# A minibinder against a Bradyrhizobium response regulator

The binder covered two helices and an adjoining loop of a two-component response regulatory protein from Bradyrhizobium, a surface of methionine, valine and proline side chains bordered by charged residues.

Target sequence: MRILVVDDQKDVRAMISMVLRVNQFDVVEAGTATAGLQLFREQAFDAAIVDIYLEESNGLDLVSGLRALMPDLPVVAVSGMSAFDGAAMSDELTRVVYLQKPFRPAELMHAVELARTAVKDNKSAASLSACAG

Starting binder, 91 residues: GENYPKLSKENVKKAFKLIIEKYKEVKKDGEPGAVKIDEDGEEYEYYFMYEPEEDKVLLYMEGQEKVDEIKSEEELKKELKKYFKKVLKNN

Backbone model:
Amino acid sequence: MRILVVDDQKDVRAMISMVLRVNQFDVVEAGTATAGLQLFREQAFDAAIVDIYLEESNGLDLVSGLRALMPDLPVVAVSGMSAFDGAAMSDELTRVVYLQKPFRPAELMHAVELARTAVKDNKSAASLSACAG
Amino acid sequence: GENYPKLSKENVKKAFKLIIEKYKEVKKDGEPGAVKIDEDGEEYEYYFMYEPEEDKVLLYMEGQEKVDEIKSEEELKKELKKYFKKVLKNN
């Protein structure tokens, strides 16, 4: 599985990459939203970890751009601020898992699994249950 | 902020030894590594990644907001002494 990691803070990005690589993910890093989007167009990714507060851009705009290319992309949004209010999000930002900095490695791994599960939360289960007719 | 682990003196000694051993292993084989220490049901984690260009090991120690760059075992011991001094003070 290949994960795109976009964070302009070198130490945070390195820590995320170290944890993911120990857990046997392929990791591609970007320090800016522009680089992240370019990499996403050039390669296939199974998930993205995106810092909301990128120095030169809004990380949620990047998430929207990635989801425009892959609508069911599992996304973990990382924030240095207290809880980000999801009520202001567009349809493209639904099912994003939020992770507040500072976070522990175990919390990162849990967030990744939640994000993958959130996008798999699916019509297939509803279809299987419909046989009660 | 910093959120240092709450480790017993016994587990500090164990972690110190295991981190040095893992550092040597990661530097030798170039593969990423981790050390995990259990203290009363909490698991504290230390991550390692080899950087061949400068022959250094990147080290993440739980509770810090930084990644250390380690070029020698002597430098590692120096950084571990600083880190675990803060861990023991936090207890």

All structures and binding changes described here were computational predictions, and none was checked by measurement. Each mutant was built on the working design, the best so far, and compared with it. Substitutions always refer to the binder.

## The sheet and the target's Met18 helix

The first mutant combined M49R and E69D. Met49, on strand 2, had rested against target Met18 and Arg21, while Glu69, on strand 4, had no stable contact. The model predicted a stronger interface, and both substitutions were carried forward. Arg49 stayed on Met18 and formed a salt bridge to target Glu29, though near the like-charged Arg21. Binder Glu62 and Glu65 also gained contacts with target Pro105 and Pro102, respectively, so the bridge could not be singled out as the cause.

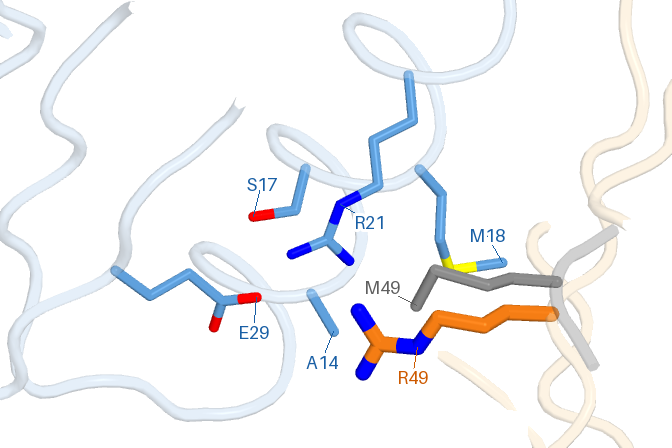
M49R near target Met18, Arg21 and Glu29, with the old side chain gray, the new one orange and target residues blue. Here and below, any dashes link polar atoms that lie close in one sampled model; a bond that most other predictions lack is treated as absent in the text.

P32A and A34I altered a loop proline that grazed target Val22 and a strand 1 alanine that lay against it. The predicted call was worse. Ile34 still met Val22, but Ala32 had no stable contact, and binder Glu45 lost target Pro105. Either a more flexible loop or extra bulk may have shifted the sheet.

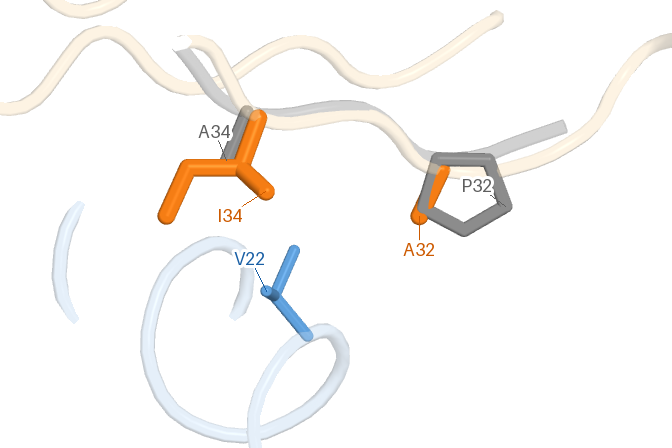
P32A and A34I with target Val22.

E10K reversed a helix 1 charge away from the interface, while R49K replaced the arginine touching target Met18 and Glu29. Predicted binding improved, and this became the working design. Lys49 kept Met18 but lost the salt bridge, evidently a dispensable one. Binder Pro32 settled against target Arg21 and Val22, while Glu62 left Pro105. Neither substitution could be credited alone.

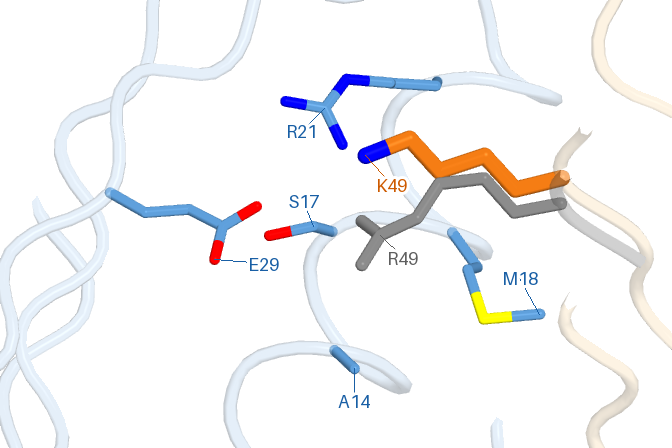
R49K with target Met18, Arg21 and Glu29.

## Around target Pro105 and Met18

E45N and Y60L changed Glu45 on strand 2, which touched target Pro105, and Tyr60 on strand 3, which spanned target Met15 and Pro105. The modeled complex suggested far looser binding. The mutant could not be placed reliably, so its contacts were unknown. Shortening both side chains may have removed too much cover from the proline.

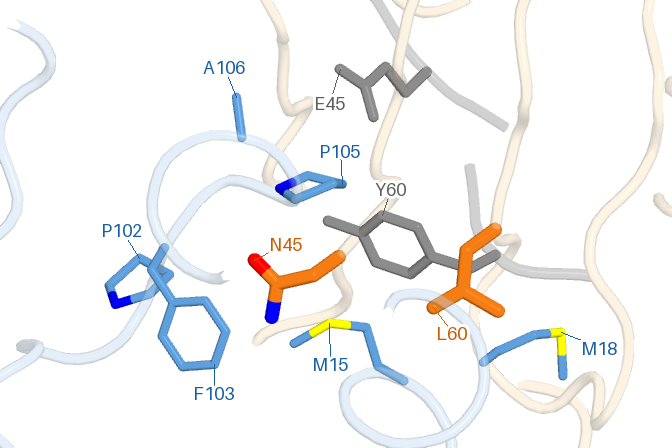
E45N and Y60L near target Met15 and Pro105.

E42Q and E45Q neutralized the strand 2 glutamates that paired with target Arg104 and touched Pro105, respectively. According to the model, the interface weakened. Gln45 retained Pro105, but Gln42 only brushed Arg104, and binder Pro32 lost Arg21. Losing the salt bridge was a plausible cause.

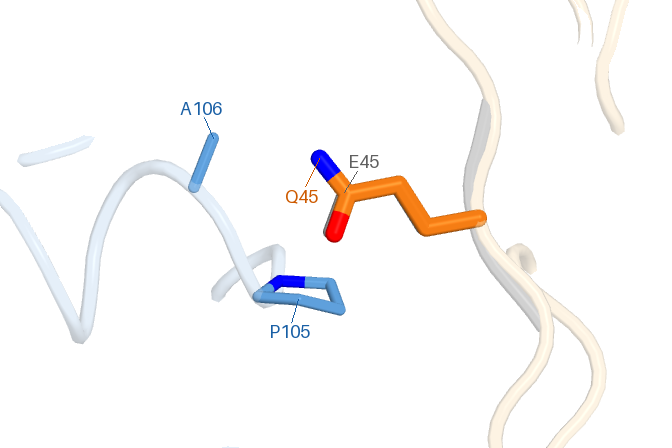
E45Q with target Pro105 and Ala106.

E45A and L58A trimmed the glutamate on target Pro105 and a strand 3 leucine on target Met18. The computed call was far worse. Ala45 no longer reached the target, Ala58 still touched Met18, and binder Tyr44 picked up Arg104. The two methyl groups probably left the interface underfilled.

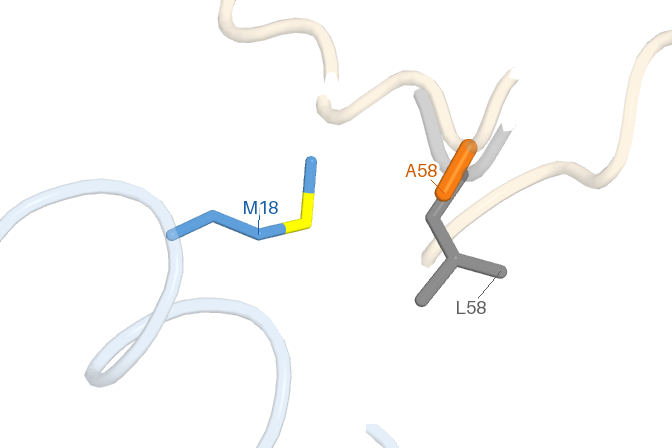
L58A with target Met18.

K49M restored methionine where lysine lay on target Met18, and E51I replaced a strand 2 residue with no stable contact. Predicted binding was about unchanged, and the working design stayed. Met49 touched Met18 and Arg21 without charge repulsion, suggesting that a positive charge here was optional.

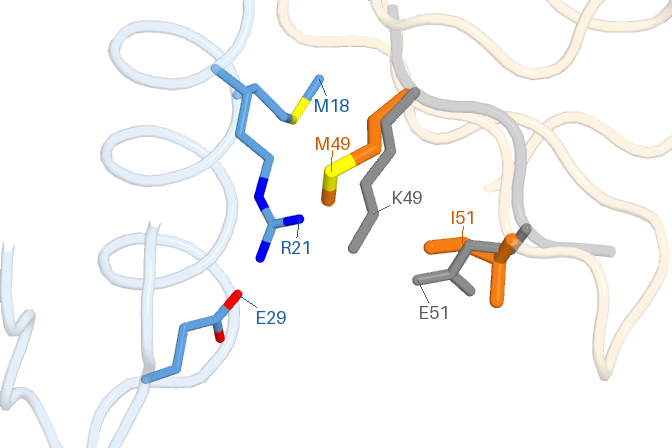
K49M and E51I with target Met18, Arg21 and Glu29.

## The edge along the target's loop

L58M changed the leucine on target Met18, and E65W enlarged a loop residue that skimmed target Asp11 and Pro102. The modeled complex pointed to much looser binding. Met58 kept Met18, and Trp65 spread over target Val12, Met15, Lys101, Pro102 and Phe103, yet binder Pro32 lost Arg21 and Val22. The large ring may have tilted the binder, gaining contact at one edge at the other's expense.

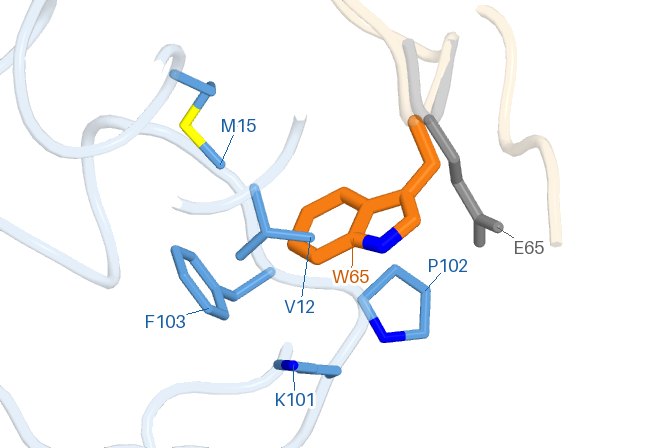
E65W with target Val12, Met15, Lys101, Pro102 and Phe103.

G33A altered a strand 1 glycine in slight contact with target Val22, and E43I a strand 2 residue with a backbone hydrogen bond to target Arg104. The model predicted a stronger interface, and both substitutions were kept. Those contacts persisted, and binder Glu62 regained Pro105. Isoleucine favors strands and alanine is less flexible than glycine, so either might have steadied the sheet.

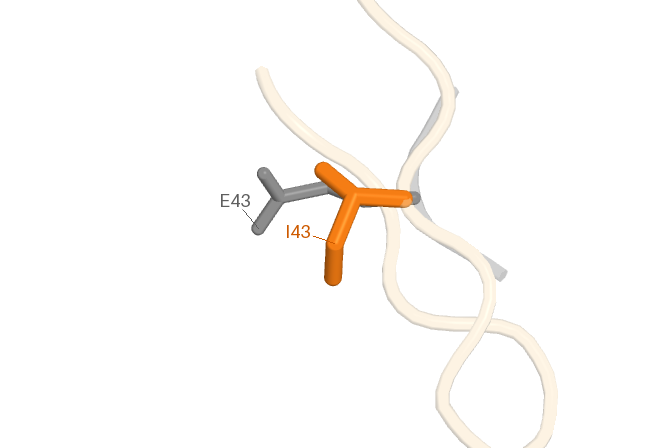
E43I, with no target residue near enough to draw.

## The central strands and their surroundings

K49R replaced the lysine on target Met18, and P52K a loop proline with no stable contact. The predicted call was essentially no difference, so neither was kept. Arg49 recovered the salt bridge to target Glu29 while binder Pro32 lost Val22. The bridge brought no evident net benefit.

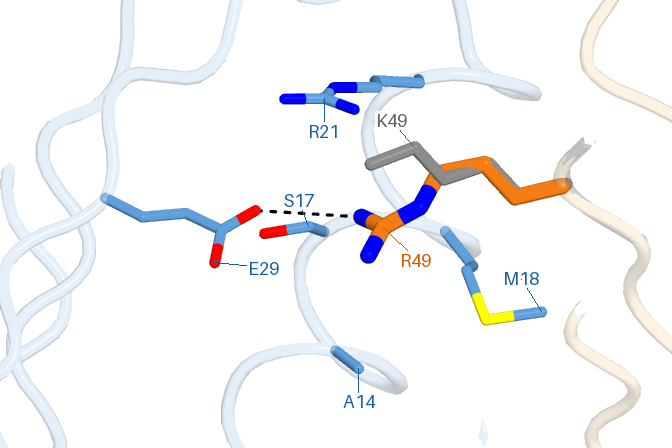
K49R with target Met18, Arg21 and Glu29.

K49R was next paired with L59F, at a strand 3 leucine that only grazed the Met18 touched by Lys49. Predicted binding weakened. Arg49 again bridged to target Glu29, and Phe59 remained marginal. The contacts did not explain the loss, but K49R had been tolerated with P52K, which cast suspicion on phenylalanine's bulk within the binder.

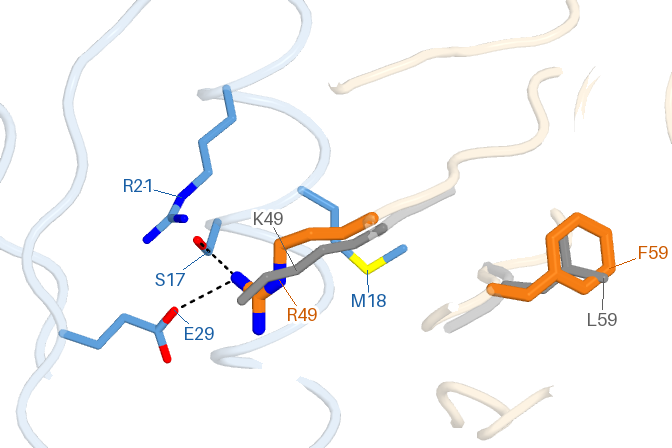
K49R and L59F near target Met18, Arg21 and Glu29.

Y47F removed the hydroxyl from a strand 2 ring lying across target Met18, Val19, Val22 and Pro105, and L59F again replaced the leucine grazing Met18. The modeled complex suggested looser binding. Both positions kept their contacts, but binder Pro32 lost Val22 and Glu45 lost Pro105. With L59F present, the hydroxyl's contribution remained uncertain.

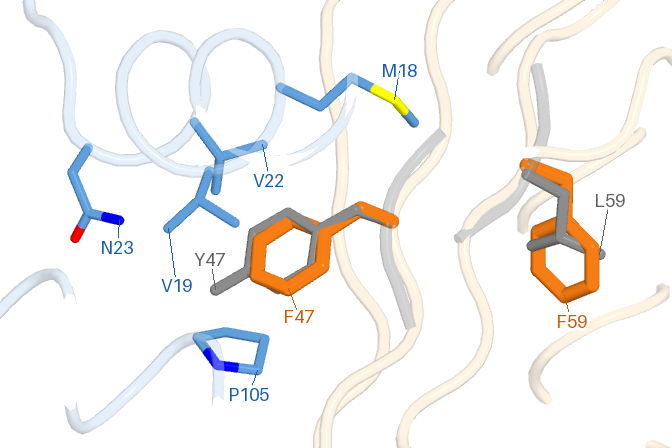
Y47F and L59F with target Met18, Val19, Val22 and Pro105.

F48D and Y60E put acids in place of Phe48, on strand 2 and just in reach of target Met18, and Tyr60, on target Met15 and Pro105. The model predicted a far weaker interface. No reliable arrangement of the complex emerged. Glutamate probably suited that nonpolar patch poorly, and Asp48 may have destabilized the sheet.

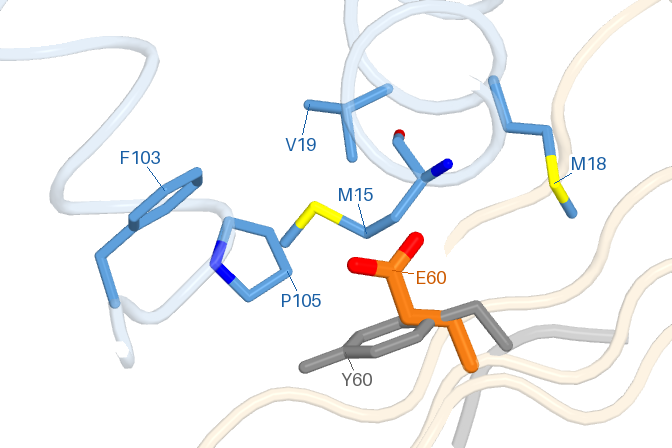
Y60E, laid onto the working design's pose, near target Met15 and Pro105.

## The binder's helices and the interface rim

D29T in helix 1 and L80A in helix 2 changed residues without stable target contacts. The computed call was about the same, and neither was retained. The new side chains also stayed clear of the target, which probably explained the indifference.

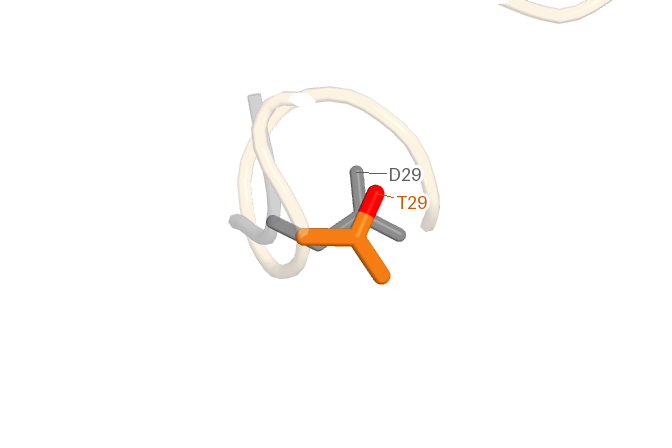
Binder substitution D29T, with no target residue near enough to draw.

E45A returned alongside E62D. Glu45 had touched target Pro105, and the loop residue Glu62 had lain against Arg104 and Pro105 while forming a salt bridge to the arginine. Predicted binding weakened greatly. Ala45 lost its contact, and Asp62 kept only the bridge. This suggested that side-chain reach mattered here beyond charge.

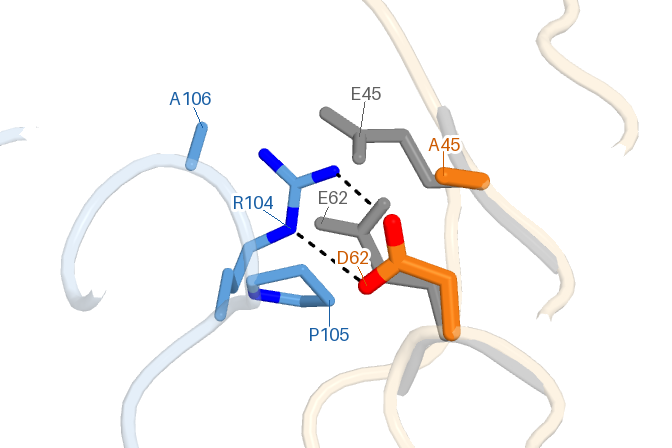
E45A and E62D with target Arg104, Pro105 and Ala106.

I20V shortened a helix 1 residue away from the target, and K49R again replaced the lysine on target Met18. The modeled complex suggested little change in binding, and the working design stood. Arg49 bridged to target Glu29 and hydrogen-bonded to Ser17, but exposure to water and the nearby Arg21 may have limited their value.

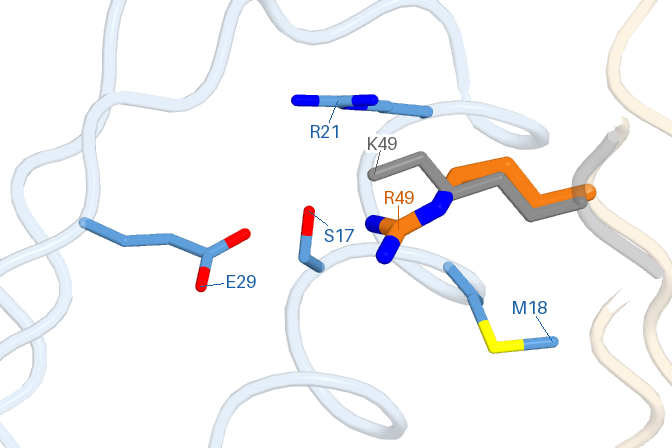
K49R with target Ser17, Met18, Arg21 and Glu29.

## What the target favored

The best design carried E10K, G33A, E43I, M49K and E69D. It had a confidently modeled interface and was predicted to bind far better than the starting binder.

Final sequence: GENYPKLSKKNVKKAFKLIIEKYKEVKKDGEPAAVKIDEDGEIYEYYFKYEPEEDKVLLYMEGQEKVDDIKSEEELKKELKKYFKKVLKNN

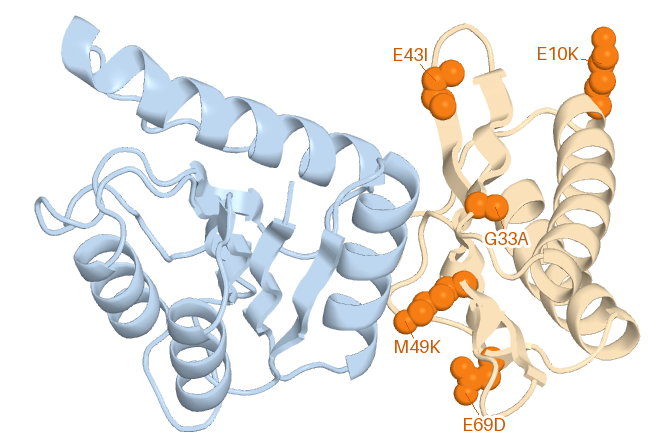
The final complex, with the target pale blue, the binder pale orange and side chains differing from the start as orange spheres.

The predictions favored broad, largely nonpolar cover for target Met15, Met18, Val19, Val22 and Pro105, supplied by binder Tyr47, Tyr60, Leu58 and Val67, with Pro32 against target Arg21 and Val22. Around target Arg104 and Pro105, they favored glutamates at binder positions 42 and 62 for salt bridges, a long side chain at 45, and a backbone hydrogen bond from 43, which isoleucine preserved. Position 49 accepted lysine, arginine or methionine against Met18.

Because substitutions came in pairs, individual blame remained uncertain. The predictions nevertheless argued against shortening positions 45, 58 or 62, replacing the ring at 60, neutralizing 42, or adding aromatic bulk at 59 or 65. Extra contacts alone did not ensure better predicted binding.